# An antibody against a bacterial STAS domain-containing protein

A glutamate stands on one strand of this bacterial STAS domain-containing protein, with a tyrosine and a lysine close by. Further strands and histidine-bearing loops complete the site, which an antibody Fv meets with both of its chains. All structures and binding outcomes described here are computed predictions, and none comes from an experiment.

Target sequence: MRAAMPEYYEIKIMGHLDLHWSDWFAGMKLTHLEGDETLLAGTLPDQAALHSLLERIRDLNLTLILVNCGSPSTQDADKNNKE

Starting design: VH: DVQLQESGPSLVKPSQTLSLTCSVTGDTSGMFFGSWIRKFPGNRLEYMGYVTLLGRTGYNPSLKSRISITRDTSKNQYYLDLNSVTTEDTATYYCANDDLDYWGQGTLVTVSA VL: DIVLTQSPATLSVTPGNSVSLSCRASQSISDELHWYQQKSHESPRLLIKYASESISGIPSRFSGSGSGTDFTLSINSVETEDFGMYFCQQEYSNPYTFGGGTKLEIK

Predicted starting complex, target first:
Amino acid sequence: MRAAMPEYYEIKIMGHLDLHWSDWFAGMKLTHLEGDETLLAGTLPDQAALHSLLERIRDLNLTLILVNCGSPSTQDADKNNKE
Amino acid sequence: DVQLQESGPSLVKPSQTLSLTCSVTGDTSGMFFGSWIRKFPGNRLEYMGYVTLLGRTGYNPSLKSRISITRDTSKNQYYLDLNSVTTEDTATYYCANDDLDYWGQGTLVTVSA
Amino acid sequence: DIVLTQSPATLSVTPGNSVSLSCRASQSISDELHWYQQKSHESPRLLIKYASESISGIPSRFSGSGSGTDFTLSINSVETEDFGMYFCQQEYSNPYTFGGGTKLEIK
């Protein structure tokens, strides 16, 4: 059995969410974006945490726009197979 | 703790591009956004914009056609490019983290012929 | 843009007295208002977040109150190290904006 690896997520929802409610959203940092949107950013410990967060968003009738997952190393993807 | 340091030219000619670098050292594990703020003569502060770890940006609409904020996470750096500057862009430029509780020391950039 | 109007522009106070600094928003911003101090030749320092939330390492004589459009920073028993500029900043809407500042100076 392997320990789950935390991953960084950026989750965008439609609407103006109270920035004070970070704890309700798994401790994610909430930032108001342009166009009446809110970004949730932070590290989640595993897939169960992600799904719980997404279910909470759905249960509050919030519109999910996108979910991005990544780490700083994924931005430097190696091209070794092309050469 | 995290430390931020601005670097770049102190003098830029009108119509050129102002380019600055923010170097981040220390514990960066909780730093998800990089921000740029400037302070004009007369103590007026202006939030310029941000870049996230995944490259998402948000810019002050007054600067949208001229500003670009980028980052290189492998170097723990992020960058400000402001195109087509005028003397009205003379200011002290700060970089800061996402909560705006860690700021660089600031760098004065003068735009003059 | 959300305009933050700070008053007074300058506040003269004798050390030991208490003061209140005002910040008024052009529209409701809930509690998404932060206070900064900037002394000469220094970078801004965060004092209060979300209108009234304390910050570790900031003296307890600094406190904030307000919600909606009217916000107050209170400094109980001003000390000589407190003189300088004070700015409010809103995070309710992009672009984020700052107030014009209040200069706190010795009377």
């Amino acid at each position: 059995m392997r320990a789950a690896m935390p991953e960084y997520y950026e989750i965008k929802i439609m609407g103006h969410l109270d920035l004070h409610w970070s704890d309700w959203f798994a401790g994610m940092k909430l930032t108001h974006l342009e166009g009446d949107e809110t970004l949730l950013a932070g590290t989640l410990p595993d897939q169960a945490a992600l799904h719980s967060l997404l279910e909470r968003i759905r249960d509050l009738n919030l519109t999910l726009i996108l979910v991005n997952c990544g780490s700083p190393s994924t931005q430097d993807a190696d091209k070794n197979n092309k050469e | 703790d995290v430390q931020l340091q601005e670097s770049g030219p102190s003098l830029v000619k009108p119509s050129q591009t102002l380019s600055l670098t923010c170097s981040v050292t220390g514990d960066t594990s909780g730093m998800f956004f990089g921000s740029w703020i400037r302070k004009f003569p007369g103590n007026r502060l202006e939030y310029m914009g941000y870049v996230t770890l995944l490259g998402r940006t948000g810019y002050n609409p007054s600067l949208k056609s001229r500003i670009s904020i980028t980052r290189d996470t492998s170097k723990n750096q992020y960058y400000l490019d402001l195109n087509s500057v005028t003397t009205e862009d003379t200011a002290t430029y700060y970089c800061a983290n996402d909560d705006l509780d860690y700021w660089g020391q600031g760098t004065l950039v003068t735009v003059s012929a | 843009d959300i305009v933050l109007t700070q008053s007074p522009a300058t506040l003269s106070v004798t050390p030991g007295n208490s003061v209140s600094l005002s910040c008024r928003a052009s529209q409701s911003i809930s509690d998404e208002l932060h206070w900064y101090q900037q002394k000469s030749h220094e970078s801004p320092r965060l004092l209060i977040k979300y209108a009234s939330e304390s910050i570790s390492g900031i003296p307890s004589r600094f406190s904030g109150s307000g919600s909606g459009t009217d916000f107050t920073l209170s400094i109980n028993s001003v000390e000589t190290e407190d003189f300088g500029m004070y700015f409010c900043q809103q995070e309710y809407s992009n672009p984020y904006t700052f107030g014009g500042g209040t200069k706190l100076e010795i009377k």

Residues are numbered sequentially along each chain, not by an antibody convention. The glutamate is target E10, flanked by Y8 and K12 and approached by CDR-H2. CDR-H3 faces target K29, while the light chain covers target H16, L19, H20 and H32. Each step tests a mutation on the current lead, which at first is the starting design.

## Light-chain Y92D

Light-chain Y92, in CDR-L3, rests against target H16 and makes backbone hydrogen bonds to H16 and H32. Once Y92D is made, the binder is predicted to grip the target more loosely than the current lead does, so tyrosine stays.

Aspartate keeps only the bond to H32. Light-chain E91 also loses its backbone bond to H32, although light-chain E53 gains a bond to target H20. The aromatic ring probably helps seat this loop against H16.

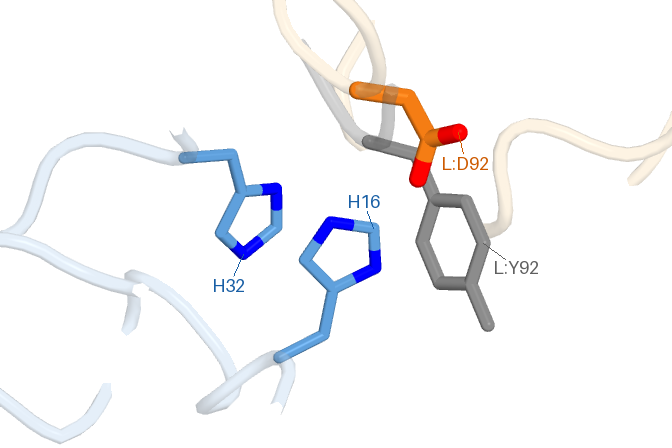
Light-chain Y92D beside target H16 and H32, with the old side chain gray, the new one orange and target residues blue. In every panel, a dashed line is a polar contact in that particular model; some don't hold up in repeat predictions, and the text doesn't count them.

## Light-chain Y50A

Light-chain Y50 lays its ring against target L19 and H20 from CDR-L2. The predicted affinity of the Y50A variant comes out about even with the current lead, which is retained.

Alanine only grazes H20. The ring's contacts seem to contribute little net binding energy.

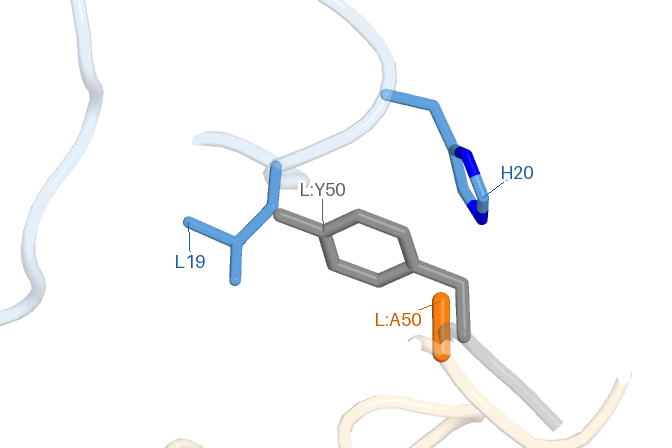
Light-chain Y50A with target L19 and H20.

## Heavy-chain G58W

Heavy-chain G58, in CDR-H2, lies just within reach of target E34. With G58W present, the binder's hold is expected to loosen, and the mutation is dropped.

Tryptophan gains no substantial contact for all its size. Meanwhile, light-chain N94 leaves E34 and light-chain E91 loses its bond to target H32, suggesting that bulk here disturbs the neighboring CDR-L3.

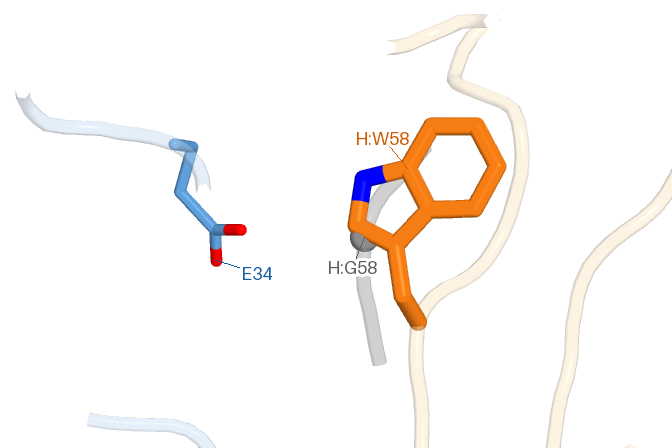
Heavy-chain G58W near target E34.

## Heavy-chain D98N

Heavy-chain D98, in CDR-H3, leans against target K29. The D98N variant is predicted to bind about as well as the current lead and is not adopted.

Asparagine preserves the contact, light-chain E91 gains a salt bridge to K29, and light-chain N94 slips off target E34. Other nearby acids, including heavy-chain D99, may be enough to satisfy the lysine.

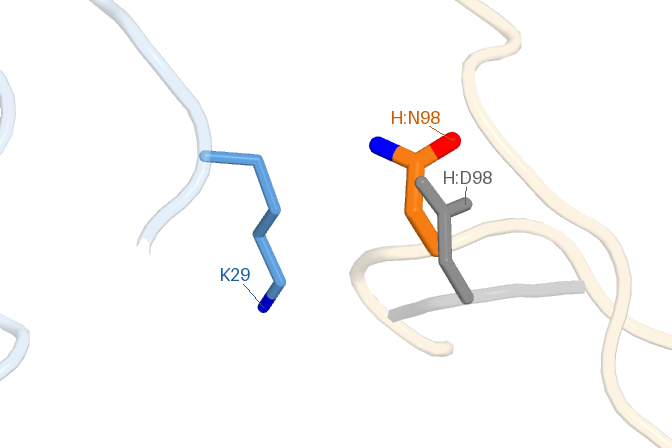
Heavy-chain D98N beside target K29.

## Light-chain E53T

Light-chain E53, in CDR-L2, brushes target H20. After E53T, the modelled grip is about as tight as that of the current lead, so the lead stands.

Threonine has no lasting contact with the target. Light-chain D31 is no longer close to the like charge of target D18, but this brings no evident benefit. Position 53 appears peripheral.

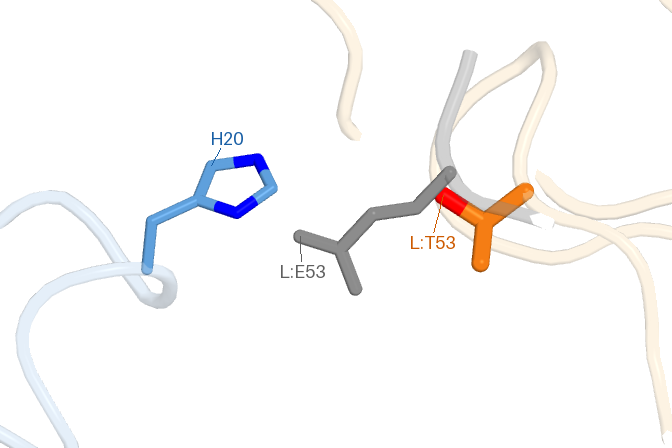
Light-chain E53T near target H20.

## Light-chain Y92L

Y92L puts a nonpolar side chain in place of the light-chain tyrosine that engages target H16 and H32. Its computed affinity falls far behind that of the current lead, and it is discarded.

Like aspartate, leucine keeps the backbone bond to H32 but loses H16. Hydrophobicity alone evidently cannot replace the ring's reach and flat shape. The contacts do not explain why leucine fares worse than aspartate.

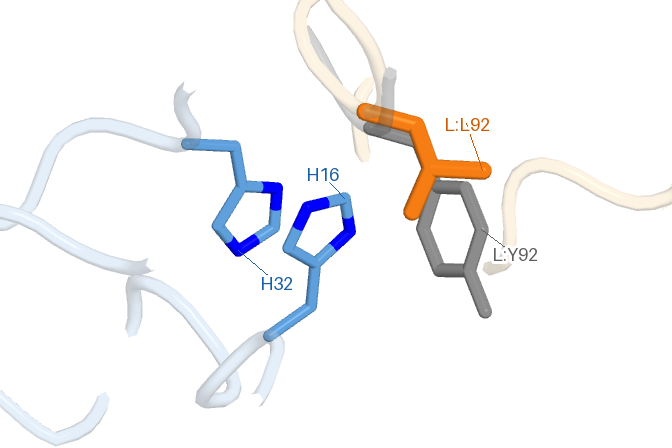
Light-chain Y92L with target H16 and H32.

## Heavy-chain L54T

Heavy-chain L54, in CDR-H2, nestles among target Y8, E10, N68 and G70, and makes a backbone hydrogen bond to E10. With L54T in place, the predicted hold loosens, so leucine remains.

Threonine touches Y8 and hydrogen-bonds to E10 but no longer reaches N68 or G70. Heavy-chain R56 also loses its bond to N68. The shorter side chain probably leaves part of this surface uncovered.

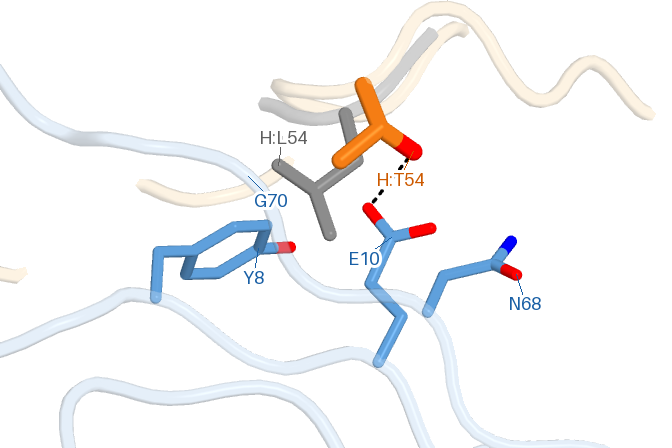
Heavy-chain L54T with target Y8, E10, N68 and G70, the old binder laid onto the new pose.

## Heavy-chain L54N

L54N exchanges the same leucine, which spans target Y8, E10, N68 and G70, for an amide of similar shape. The variant is predicted to bind less avidly than the current lead and is set aside.

Asparagine keeps Y8 and E10, including the backbone bond, but gives up N68 and G70. Light-chain E91 loses its bond to target H32 as well. Both polar replacements suggest that broad nonpolar coverage matters here.

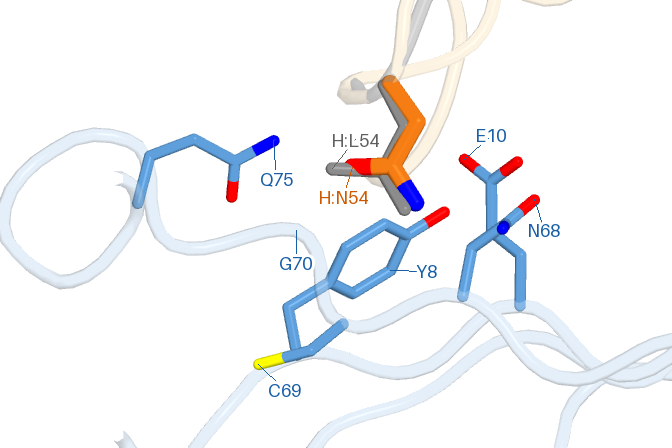
Heavy-chain L54N among target Y8, E10, N68, C69, G70 and Q75.

## Heavy-chain R56L

Heavy-chain R56, in CDR-H2, forms a salt bridge with target E10, hydrogen-bonds to N68 and touches L39, while sitting near the like charge of K12. Once R56L is made, the binder is predicted to grip more tightly, and this variant becomes the current lead.

Leucine lies against target K12. Heavy-chain L53 gains a backbone bond to E10, heavy-chain L54 reaches target C69, and heavy-chain D98 now forms a salt bridge with K29, though heavy-chain F33 leaves L39. A nonpolar side chain that avoids repulsion and lets the loop settle may be worth more than arginine's salt bridge.

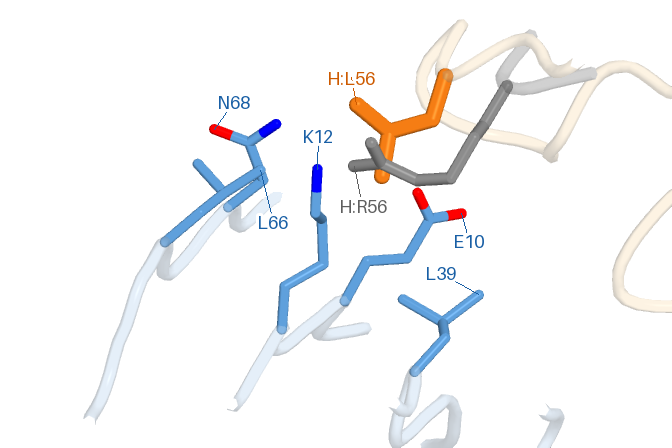
Heavy-chain R56L with target E10, K12, L39, L66 and N68.

## Light-chain N94Q

In the current lead, light-chain N94 of CDR-L3 touches target L33 and E34 and hydrogen-bonds to the backbone of H32. The predicted affinity of the N94Q variant comes out ahead, so N94Q is carried forward with heavy-chain R56L.

Glutamine keeps contact with L33 and E34, and a backbone-to-backbone bond with L33 replaces the bond to H32. Light-chain Y50 picks up target L19, while heavy-chain L56 eases away from K12. The extra methylene may let the loop align better with the target strand.

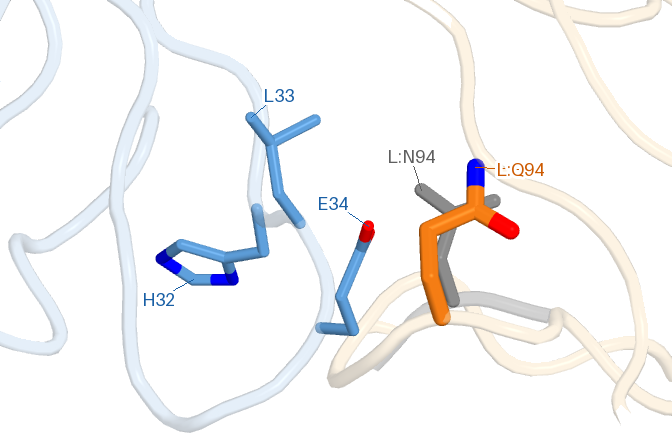
Light-chain N94Q beside target H32, L33 and E34.

## Light-chain Y50I

Y50I replaces the light-chain ring covering target L19 and H20 with a branched aliphatic group. With this mutation, the binder's hold is expected to stay about the same, and the lead is unchanged.

Isoleucine merely skims H20, and light-chain Y96 loses a hydrogen bond to the backbone of target H32. As with alanine, the ring appears dispensable.

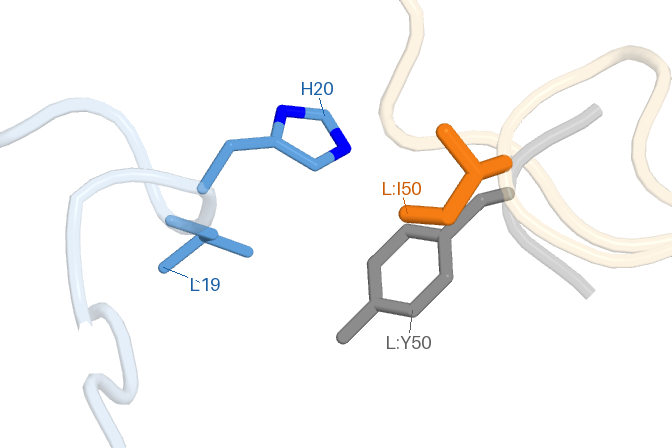
Light-chain Y50I with target L19 and H20.

## Heavy-chain Y50S

Heavy-chain Y50, in CDR-H2, contacts target L33 and hydrogen-bonds to E34 in the current lead. The Y50S variant is predicted to bind less avidly and is not kept.

Serine makes no consistent target contact, although heavy-chain F33 regains target L39. Serine still has a hydroxyl, but presumably lacks the length to deliver it to E34 or to cover L33.

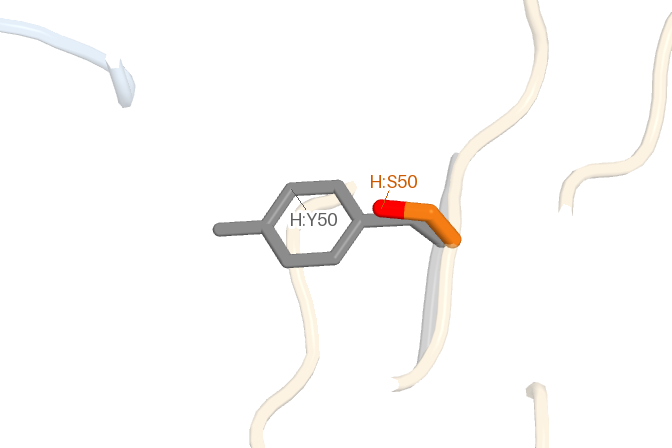
Heavy-chain Y50S, the old binder laid onto the new pose, with no target residue close enough to be drawn.

## Light-chain E53T in the R56L/N94Q background

Light-chain E53 still only brushes target H20. Once E53T is made in this background, the computed grip roughly matches that of the current lead, which stays in place.

Threonine again finds no stable partner. The same result in both backgrounds supports a minor role for this position.

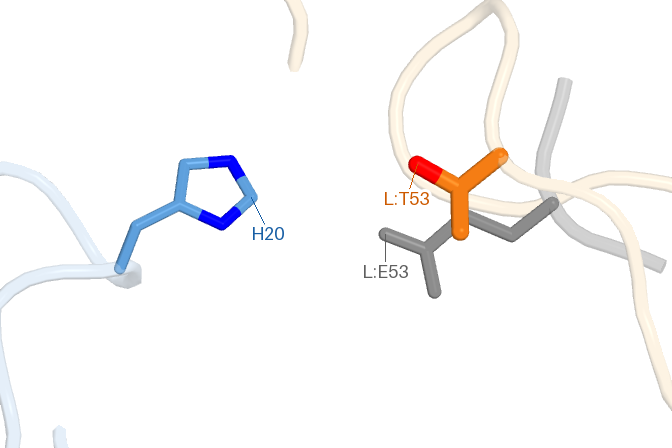
Light-chain E53T near target H20.

## Heavy-chain L56N

Heavy-chain L56 now makes only glancing contact with target E10, K12, L39 and L66. The predicted affinity of the L56N variant comes out far behind the current lead, so leucine stays.

Asparagine hydrogen-bonds to E10, but heavy-chain Y50 loses its bond to target E34 and light-chain Y96 its bond to H32. Since asparagine is also uncharged, relief of repulsion is unlikely to be leucine's whole advantage. Nonpolar character seems to matter beside L39 and L66, even at light contact.

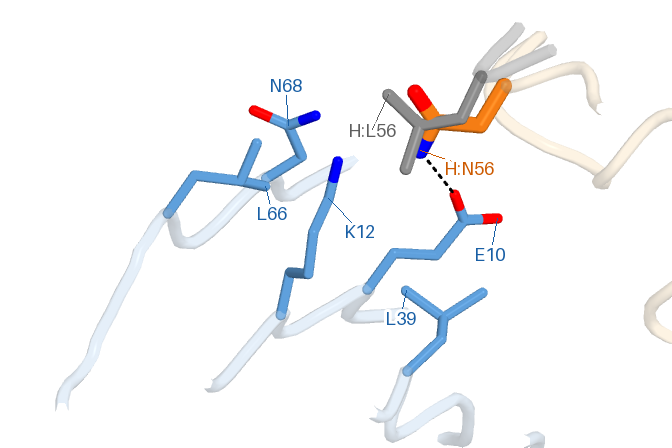
Heavy-chain L56N with target E10, K12, L39, L66 and N68.

## Heavy-chain T52V

Heavy-chain T52, in CDR-H2, both touches and hydrogen-bonds to target E10. With T52V present, the modelled hold loosens, and threonine is retained.

Valine contacts E10 and L39, and heavy-chain F33 also reaches L39, but the hydrogen bond is gone. Because valine and threonine are nearly the same shape, the likely cost is putting a methyl beside the carboxylate where a hydroxyl had been.

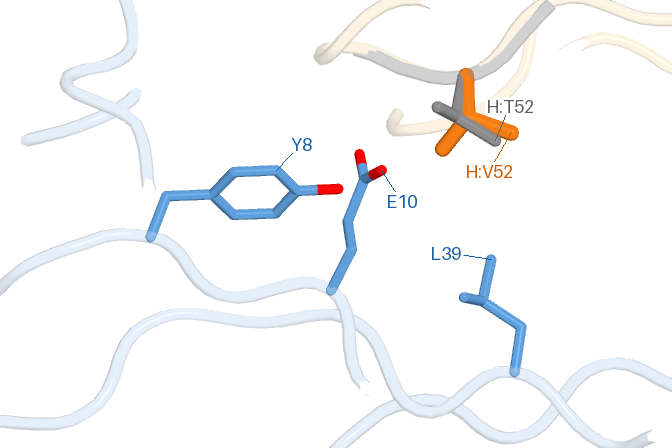
Heavy-chain T52V beside target Y8, E10 and L39.

## Heavy-chain G58K

G58K places a positive charge at the heavy-chain glycine that grazes target E34. The variant is predicted to bind far less avidly than the current lead and is dropped.

No reliable bound arrangement emerges, so contacts cannot explain the loss. Taken with tryptophan, the result suggests that this position needs glycine's small size or backbone freedom, despite the nearby acid.

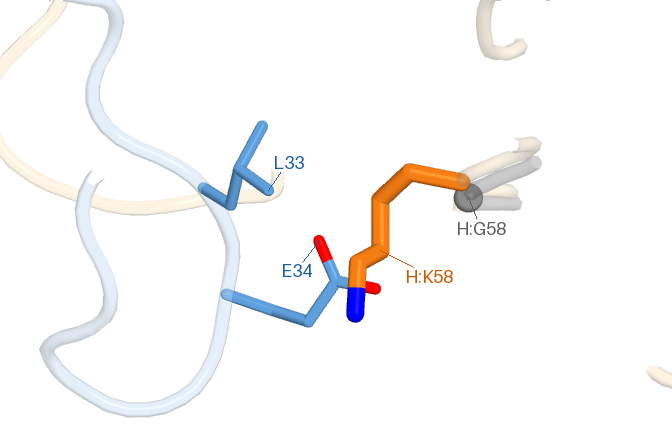
Heavy-chain G58K near target L33 and E34, the variant laid onto the earlier design's pose.

## Light-chain E32N

Light-chain E32, in CDR-L1, rests against target L19 and hydrogen-bonds to H32. After E32N, the binder is expected to grip about as tightly as the current lead does, and the lead is kept.

Asparagine retains only a faint touch on L19. Light-chain Y92 also stops resting against target H16, and light-chain Y96 loses its bond to H32. These losses leave the even outcome unexplained, and they caution against attributing the Y92 results to ring contact alone.

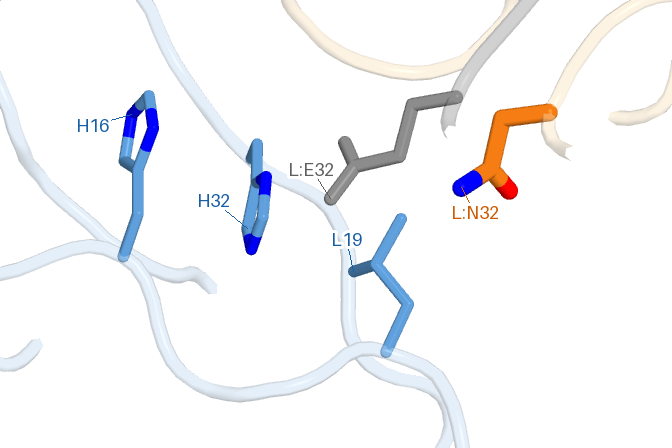
Light-chain E32N with target H16, L19 and H32.

## What this target wants from a binder

The best design combines heavy-chain R56L with light-chain N94Q. It is predicted to bind far better than the starting design, and its interface is modelled with confidence.

Final design: VH: DVQLQESGPSLVKPSQTLSLTCSVTGDTSGMFFGSWIRKFPGNRLEYMGYVTLLGLTGYNPSLKSRISITRDTSKNQYYLDLNSVTTEDTATYYCANDDLDYWGQGTLVTVSA VL: DIVLTQSPATLSVTPGNSVSLSCRASQSISDELHWYQQKSHESPRLLIKYASESISGIPSRFSGSGSGTDFTLSINSVETEDFGMYFCQQEYSQPYTFGGGTKLEIK

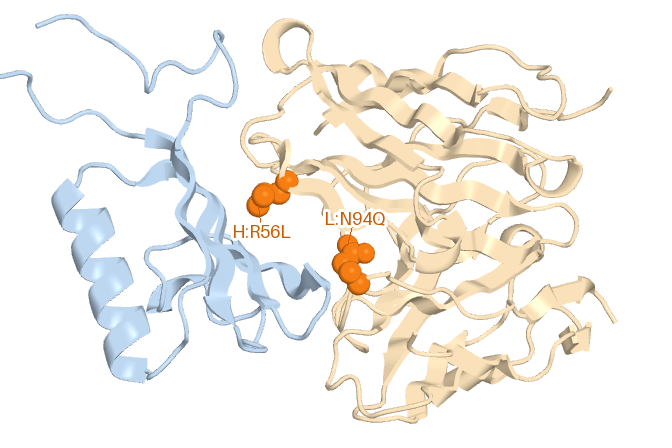
The whole final complex, with the target pale blue, the binder pale orange and the side chains that differ from the start shown as orange spheres.

Around target E10, the predictions favor a hydroxyl at heavy-chain 52, backbone hydrogen bonds from heavy-chain 53 and 54, and nonpolar leucines at heavy-chain 54 and 56. Along target L33 and E34, they favor a long, hydrogen-bonding tyrosine at heavy-chain 50 and glutamine at light-chain 94. Beside target H16, they favor tyrosine at light-chain 92.

Heavy-chain F32 and F33 add aromatic contacts and heavy-chain D99 pairs with target K29, though none of them was varied. Light-chain 32, 50 and 53 and heavy-chain 98 tolerate the replacements tried.

The predictions argue against large side chains at heavy-chain 58, short polar ones at heavy-chain 54 or 56, and a positive charge beside target K12. They also disfavor removing the hydroxyl at heavy-chain 52 or the ring at heavy-chain 50 or light-chain 92.